# Designing a nanobody against a MerR family regulator

The target is a DNA-binding transcriptional regulator of the MerR family, from Bacillaceae.

Target sequence: MRIGEFIQVVHSTKDTVRHYEELGLIVPKRDSSYRSYQQKDVQDFQAIKEMQSLGLTLKEVQTFFEMKRTNGCGSDQLLQGVKLKLEKKRLEIQEQEKELKNKRLQVEGLISSLDRL

Starting nanobody, numbered sequentially along the chain: QVQLQESGGGLVQTGGSLRLSCKASGRTGGRLTMAWSRQAPGKQREFVASIGVFTGETYYSGSVKGRFTVSRDNAKETVYLQMNDLKPEDSAVYYCAANAFYYSGGFLGLADYWGRGTQVTVSS

Structure prediction before any mutation:
Amino acid sequence: MRIGEFIQVVHSTKDTVRHYEELGLIVPKRDSSYRSYQQKDVQDFQAIKEMQSLGLTLKEVQTFFEMKRTNGCGSDQLLQGVKLKLEKKRLEIQEQEKELKNKRLQVEGLISSLDRL
Amino acid sequence: QVQLQESGGGLVQTGGSLRLSCKASGRTGGRLTMAWSRQAPGKQREFVASIGVFTGETYYSGSVKGRFTVSRDNAKETVYLQMNDLKPEDSAVYYCAANAFYYSGGFLGLADYWGRGTQVTVSS
């Protein structure tokens, strides 16, 4: 499929797709003078969005795609490298949970103080 | 390690409906992003629909949008393709594919597993 159909399928924009191509995250097949997007490109686009939904930045996603390209699909080195990065992300998320909990308690305290007026 | 089994194909008249299932079995300890594709005789395989593992967001090809619905049952590790208002042009072998995203024995963002396919034939 060409870019016009692809952006409708993945609910995106031409600018976003071109940005992913510049980052090497989407590598469409060339068909003479235009890019041809295939099922692989739909799946790669969806994988990017799925990873971002977990709080991974686009840079972190790019790092995973580069590690996959360098170490090969399913290699022990890829899996260990991905595990290390995800463990670091988990710790970051845990710290954010603590901060959000503290903020919630502070807001609750303010609400309670207003009830005493 | 992971096996995909499609079912629910068959012969149906134009305007009819079918529901395809794709069940993942084996070591699927994580969740799977699932996609449907199809291939008619003498044609290239084309994307049909997919559903995201974490977001639940669905993608559809323009040729099936509004007629087909992809859904998932996490408890059964099964993805469905509800096909309504079927046309002769929908006749094809339908394939299921899955990508696993987890760190234990799994894969990252890969089309790692494919089913054997199920035949859908729409008679005029």
């Amino acid at each position: 499929m060409r870019i016009g159909e692809f952006i409708q399928v993945v609910h995106s924009t031409k600018d976003t797709v071109r940005h992913y191509e510049e980052l090497g995250l989407i590598v469409p097949k060339r068909d003479s003078s235009y890019r041809s997007y295939q099922q692989k490109d739909v799946q790669d686009f969806q994988a990017i969005k799925e990873m971002q939904s977990l709080g991974l930045t686009l840079k972190e996603v790019q790092t995973f795609f580069e590690m996959k390209r360098t170490n090969g699909c399913g290699s022990d080195q890829l899996l260990q490298g991905v595990k290390l990065k995800l463990e670091k992300k988990r710790l970051e998320i845990q710290e954010q949970e603590k901060e959000l909990k503290n903020k919630r308690l502070q807001v609750e305290g303010l609400i309670s103080s207003l009830d005493r007026l | 390690q992971v096996q995909l089994q499609e079912s629910g194909g068959g012969l149906v008249q134009t305007g009819g409906s079918l529901r395809l299932s794709c069940k993942a079995s084996g070591r699927t300890g994580g969740r799977l992003t699932m996609a449907w594709s199809r291939q008619a005789p003498g044609k290239q395989r084309e994307f049909v629909a997919s559903i995201g593992v974490f977001t639940g967001e669905t993608y559809y090809s323009g040729s099936v949008k509004g007629r087909f619905t992809v859904s998932r049952d996490n408890a059964k590790e099964t993805v469905y393709l509800q096909m309504n208002d079927l046309k002769p042009e929908d006749s094809a072998v339908y394939y299921c594919a899955a990508n696993a995203f987890y760190y234990s024995g799994g894969f990252l963002g890969l089309a790692d597993y494919w089913g054997r396919g199920t035949q859908v034939t729409v008679s005029s």

Every structure and outcome below is a computed prediction, and none has been measured.

## CDR2 and the target helix around Q46

The first mutant of the nanobody, G52A+Y59H+A97V+G106A, is predicted to be severely damaging. In the parent sequence, meaning the best design so far, Y59 lies against target V9, V10, H11, V42, F45 and Q46, while the other three positions only graze the target. The mutant cannot be placed reliably. A smaller, more polar histidine may cover this largely nonpolar patch poorly, though its effect is not isolated.

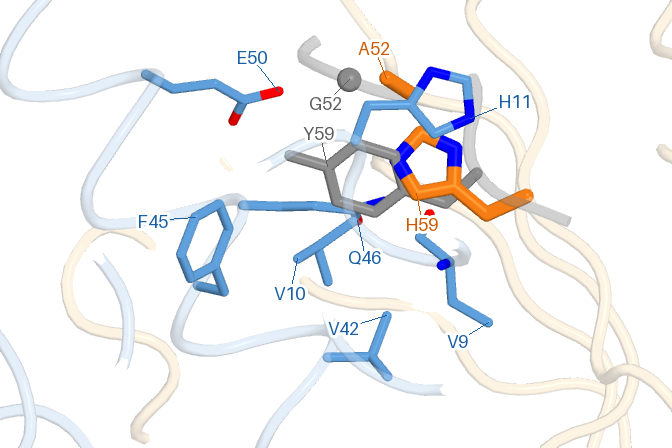
Y59H and G52A with target V9, V10, H11, V42, F45, Q46 and E50, showing old side chains in gray, new ones in orange and target residues in blue. Each close-up shows one of several predicted models, with close polar atoms joined by dashes; the description keeps to bonds found in a majority of the models.

S50G+V53N+T55K+E57Y ranks far lower than the parent sequence. All four original residues make hydrogen bonds: S50 to target Q46, V53 (through backbone) and T55 to target E50, and E57 to target H11 and Q46. No dependable complex emerges, even with lysine introduced near an acidic residue, suggesting that this network needs more than complementary charge.

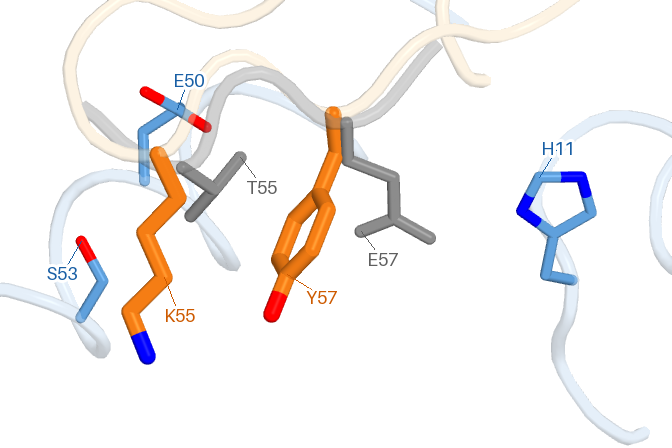
T55K and E57Y, overlaid on the parent pose, with target H11, E50 and S53.

With S50E+E57Q, predicted binding is greatly reduced. Only residues bonding to target Q46 and H11 change, yet the binding mode becomes uncertain. Glutamate may be too long for the serine's place, and glutamine removes the charge beside target H11.

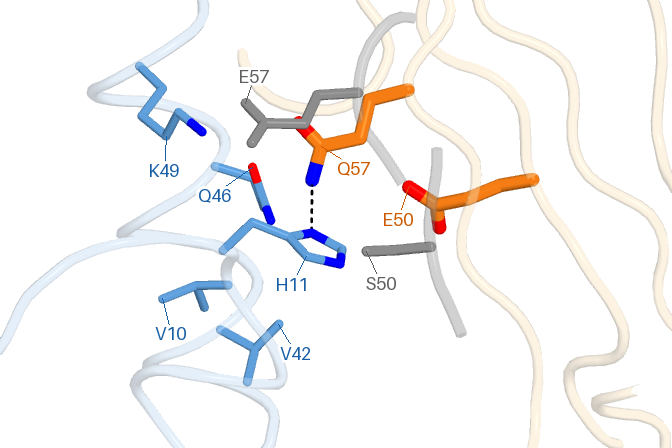
E57Q and S50E with target V10, H11, V42, Q46 and K49.

## CDR3 and the target's nonpolar surface

A97P+N99Y+F101V+G106A is predicted to be tolerated, ranking about level with the parent sequence, which is retained. F101 rests on target M51, L54 and L86, whereas the shorter valine makes only glancing contacts in a shifted pose. Meanwhile Y99 packs against target Q43, which asparagine hardly reaches, so a gain may offset a loss.

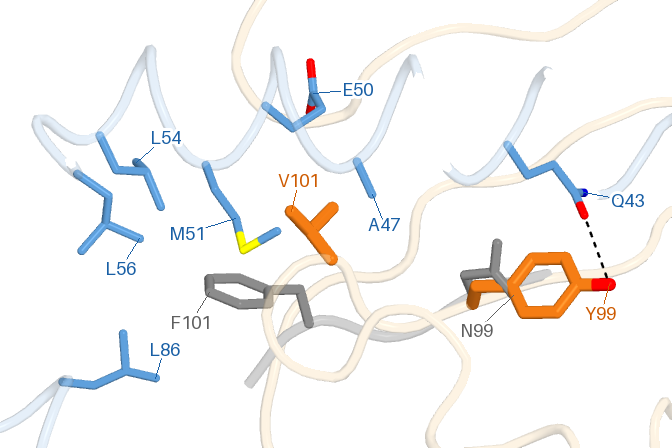
F101V and N99Y with target Q43, A47, E50, M51, L54 and L86.

F54Y+L108N is expected to reduce affinity sharply. In the parent sequence, F54 lies against target E50 and L54, and L108 against target V82. The mutant has no reliable pose. Both substitutions add polarity at partly or wholly hydrophobic contacts, where burying it is probably costly.

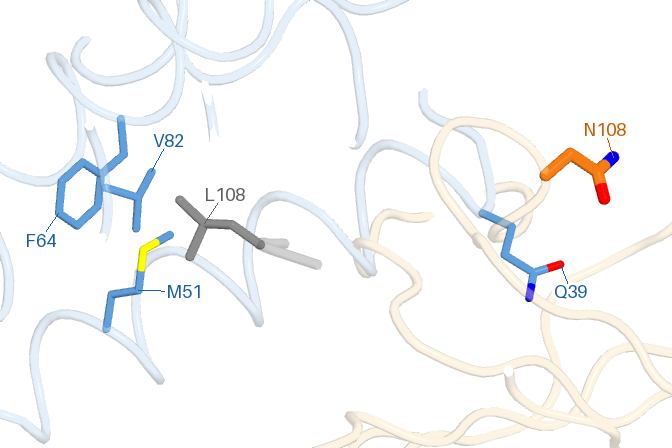
L108N, overlaid on the parent pose, with target Q39, M51, F64 and V82.

N99S+D112E is predicted to impair binding. Position 99 skims target Q43 before and after, and E112 now brushes it too. These local contacts explain little, although F101 also loses its packing against target M51, so the effect may be indirect.

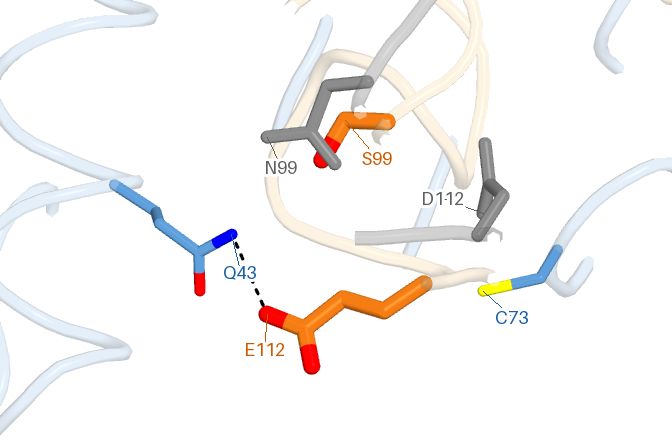
D112E and N99S with target Q43 and C73.

## The loops surrounding target Q46 and E50

S50V+A111G ranks lower. Valine has no hydroxyl to maintain the hydrogen bond from S50 to target Q46, and makes no lasting contact. The nanobody adopts a different pose, with G111 newly grazing target K40, D44 and K68. The missing bond or a more flexible CDR3 could be responsible.

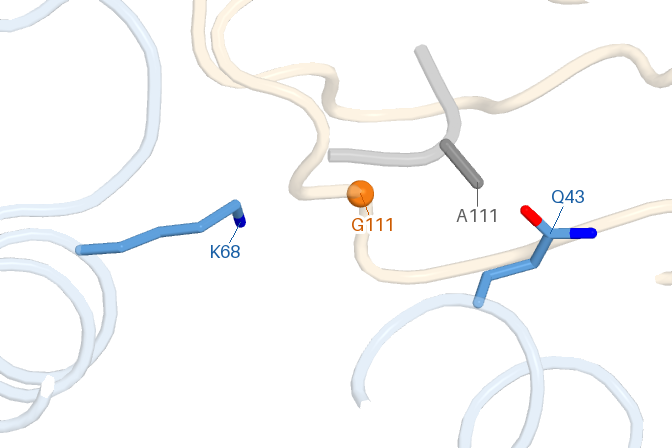
A111G with target Q43 and K68.

For T33V+Y59K+G106N+L108S, predicted binding is much reduced, and no convincing complex forms. The parent sequence sets T33 against target Q46, Y59 across the patch around target F45, and L108 against target V82. Exchanging an aromatic ring and a leucine for charged or polar groups plausibly weakens separate anchors at once.

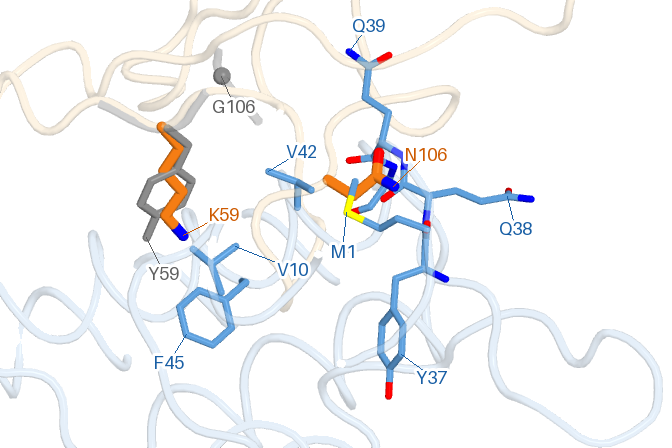
Y59K and G106N, overlaid on the parent pose, with target residues including V10, Q39, V42 and F45.

T33S+S50Y+V53I+F54L is predicted to be highly damaging. The original residues gather around target Q46, E50 and L54, and their replacements cannot be positioned with confidence. Three changes are fairly conservative, making the bulky tyrosine at 50 a natural suspect, although losing the F54 ring may also matter.

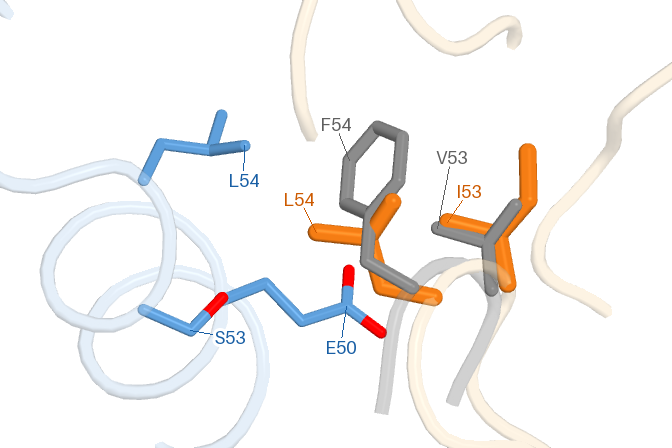
F54L and V53I with target E50, S53 and L54.

G52E+G109Y is expected to reduce affinity. G52 sits lightly against target Q46 and E50, whereas E52 finds no stable partner in an altered pose. Y109 gains only faint contact with target A47 and E50. Added bulk and negative charge near target E50 may displace CDR2.

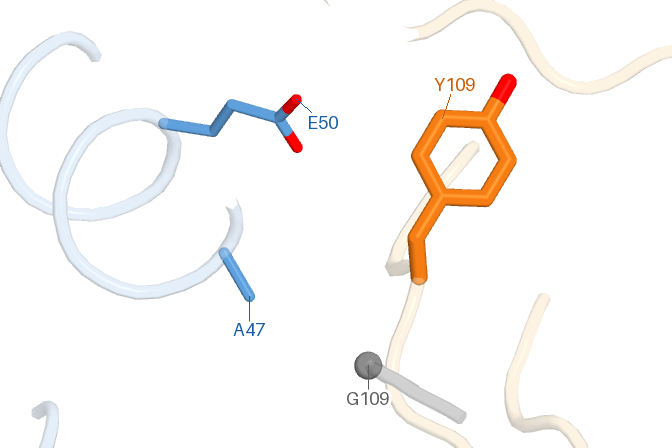
G109Y with target A47 and E50.

R31I+G56R is predicted to improve binding and becomes the parent sequence. Neither new side chain holds a contact with the target, and the slight touch of G56 on target E50 disappears. Nearby, however, L32 now packs against target E50 and M51, and T33 against target A47, while F54 stops packing on target E50. The benefit may come from CDR1 settling closer, but it cannot be assigned to either substitution.

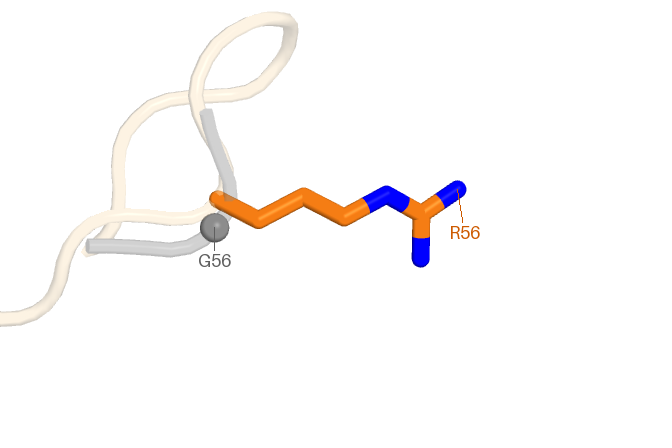
G56R, with no target residue near enough to be drawn.

## CDR contacts from target Q43 to K68

On this background, S50H+F54S+T55A+F101L ranks far lower. H50 leans on target Q43 and Q46 without the serine's hydrogen bond. S54 and A55 give up the bonds to target E50, and S54 also leaves target L54. L101 keeps target F64 but loses target M51. Even the unchanged E57 loses its backbone bond to target Q46, and Y59 its contact with target F45, suggesting that CDR2 loosens as a whole.

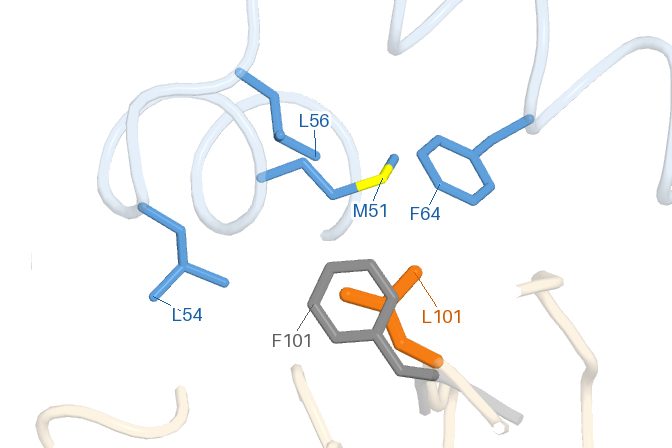
F101L with target M51, L54, L56 and F64.

T33S+N99I+G109S+L110M is predicted to be advantageous, and all four substitutions join the parent sequence. I99 packs against target Q43 and A47, replacing the asparagine's marginal contacts, while S33 keeps target Q46 and releases target A47. S109 gains a hydrogen bond to the backbone of target G72. M110 retains the leucine's contacts with target F64, F65 and K68 and also reaches target M51, as suits a longer, flexible nonpolar chain. Elsewhere, F54 gains target S53, K89 and I93. Fuller packing and the new bond probably both contribute.

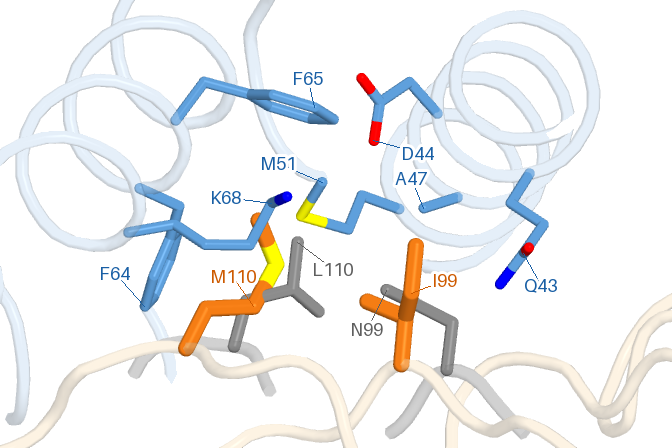
L110M and N99I with target Q43, D44, A47, M51, F64, F65 and K68.

L32F+S33R+S50P+I99V is predicted to impair binding severely, leaving no trustworthy pose. In the parent sequence, these positions line target Q43, Q46, A47, E50 and M51. Phenylalanine and arginine may crowd that helix face, while proline cannot supply the S50 hydrogen bond and may distort the strand.

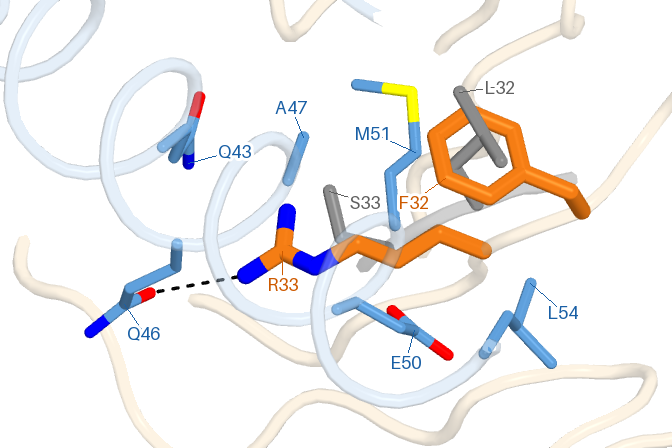
S33R and L32F with target Q43, Q46, A47, E50, M51 and L54.

With F54Q+M110W, predicted binding is reduced. Q54 preserves the backbone bond to target E50 and the packing on target S53 and L54, but loses target K89 and I93. W110 keeps the methionine's partners, adding target A47 and a hydrogen bond to the backbone of target F64. Although S37 gains a bond to target Q39, A35 loses target Q43, Y59 loses target V42, and L108 loses its backbone bond with target G74. Local gains around the larger ring seem not to repay the losses elsewhere.

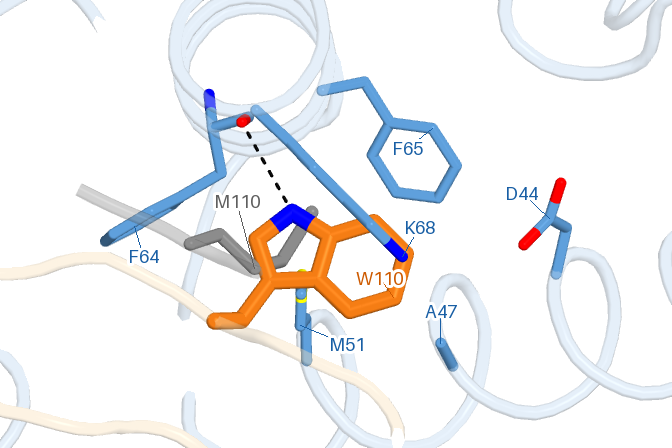
M110W with target D44, A47, M51, F64, F65 and K68.

## The whole interface

The best design carries R31I+T33S+G56R+N99I+G109S+L110M. It ranks far higher than the starting nanobody, and its interface is predicted with confidence.

Final sequence: QVQLQESGGGLVQTGGSLRLSCKASGRTGGILSMAWSRQAPGKQREFVASIGVFTRETYYSGSVKGRFTVSRDNAKETVYLQMNDLKPEDSAVYYCAAIAFYYSGGFLSMADYWGRGTQVTVSS

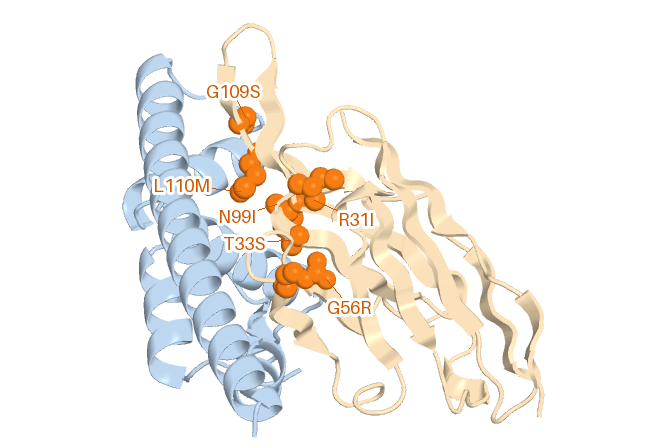
The final complex, with the target in pale blue, the nanobody in pale orange and side chains that differ from the start as orange spheres.

The predictions favor a binder that keeps the hydrogen bonds of CDR2: a small hydroxyl side chain at 50 for target Q46, T55 and backbone bonds at 53 to 55 for target E50, and E57 for target H11. Aromatic residues flank this network, with Y59 on the patch around target V42 and F45, and F54 against target L54 and I93.

In the other loops, they favor mostly nonpolar side chains: L32 against target M51, I99 against target A47, and F101, L108 and M110 on the surface formed by target M51, F64, F65, L79 and V82. S109 adds a hydrogen bond to the target backbone, and D112 a salt bridge with target K68.

The predictions argue against replacing S50, F54, T55, E57 or Y59, enlarging G52, or making L108 polar, since every mutant with such a change ranks lower. Because substitutions always come in groups, these preferences remain inferences about the individual positions.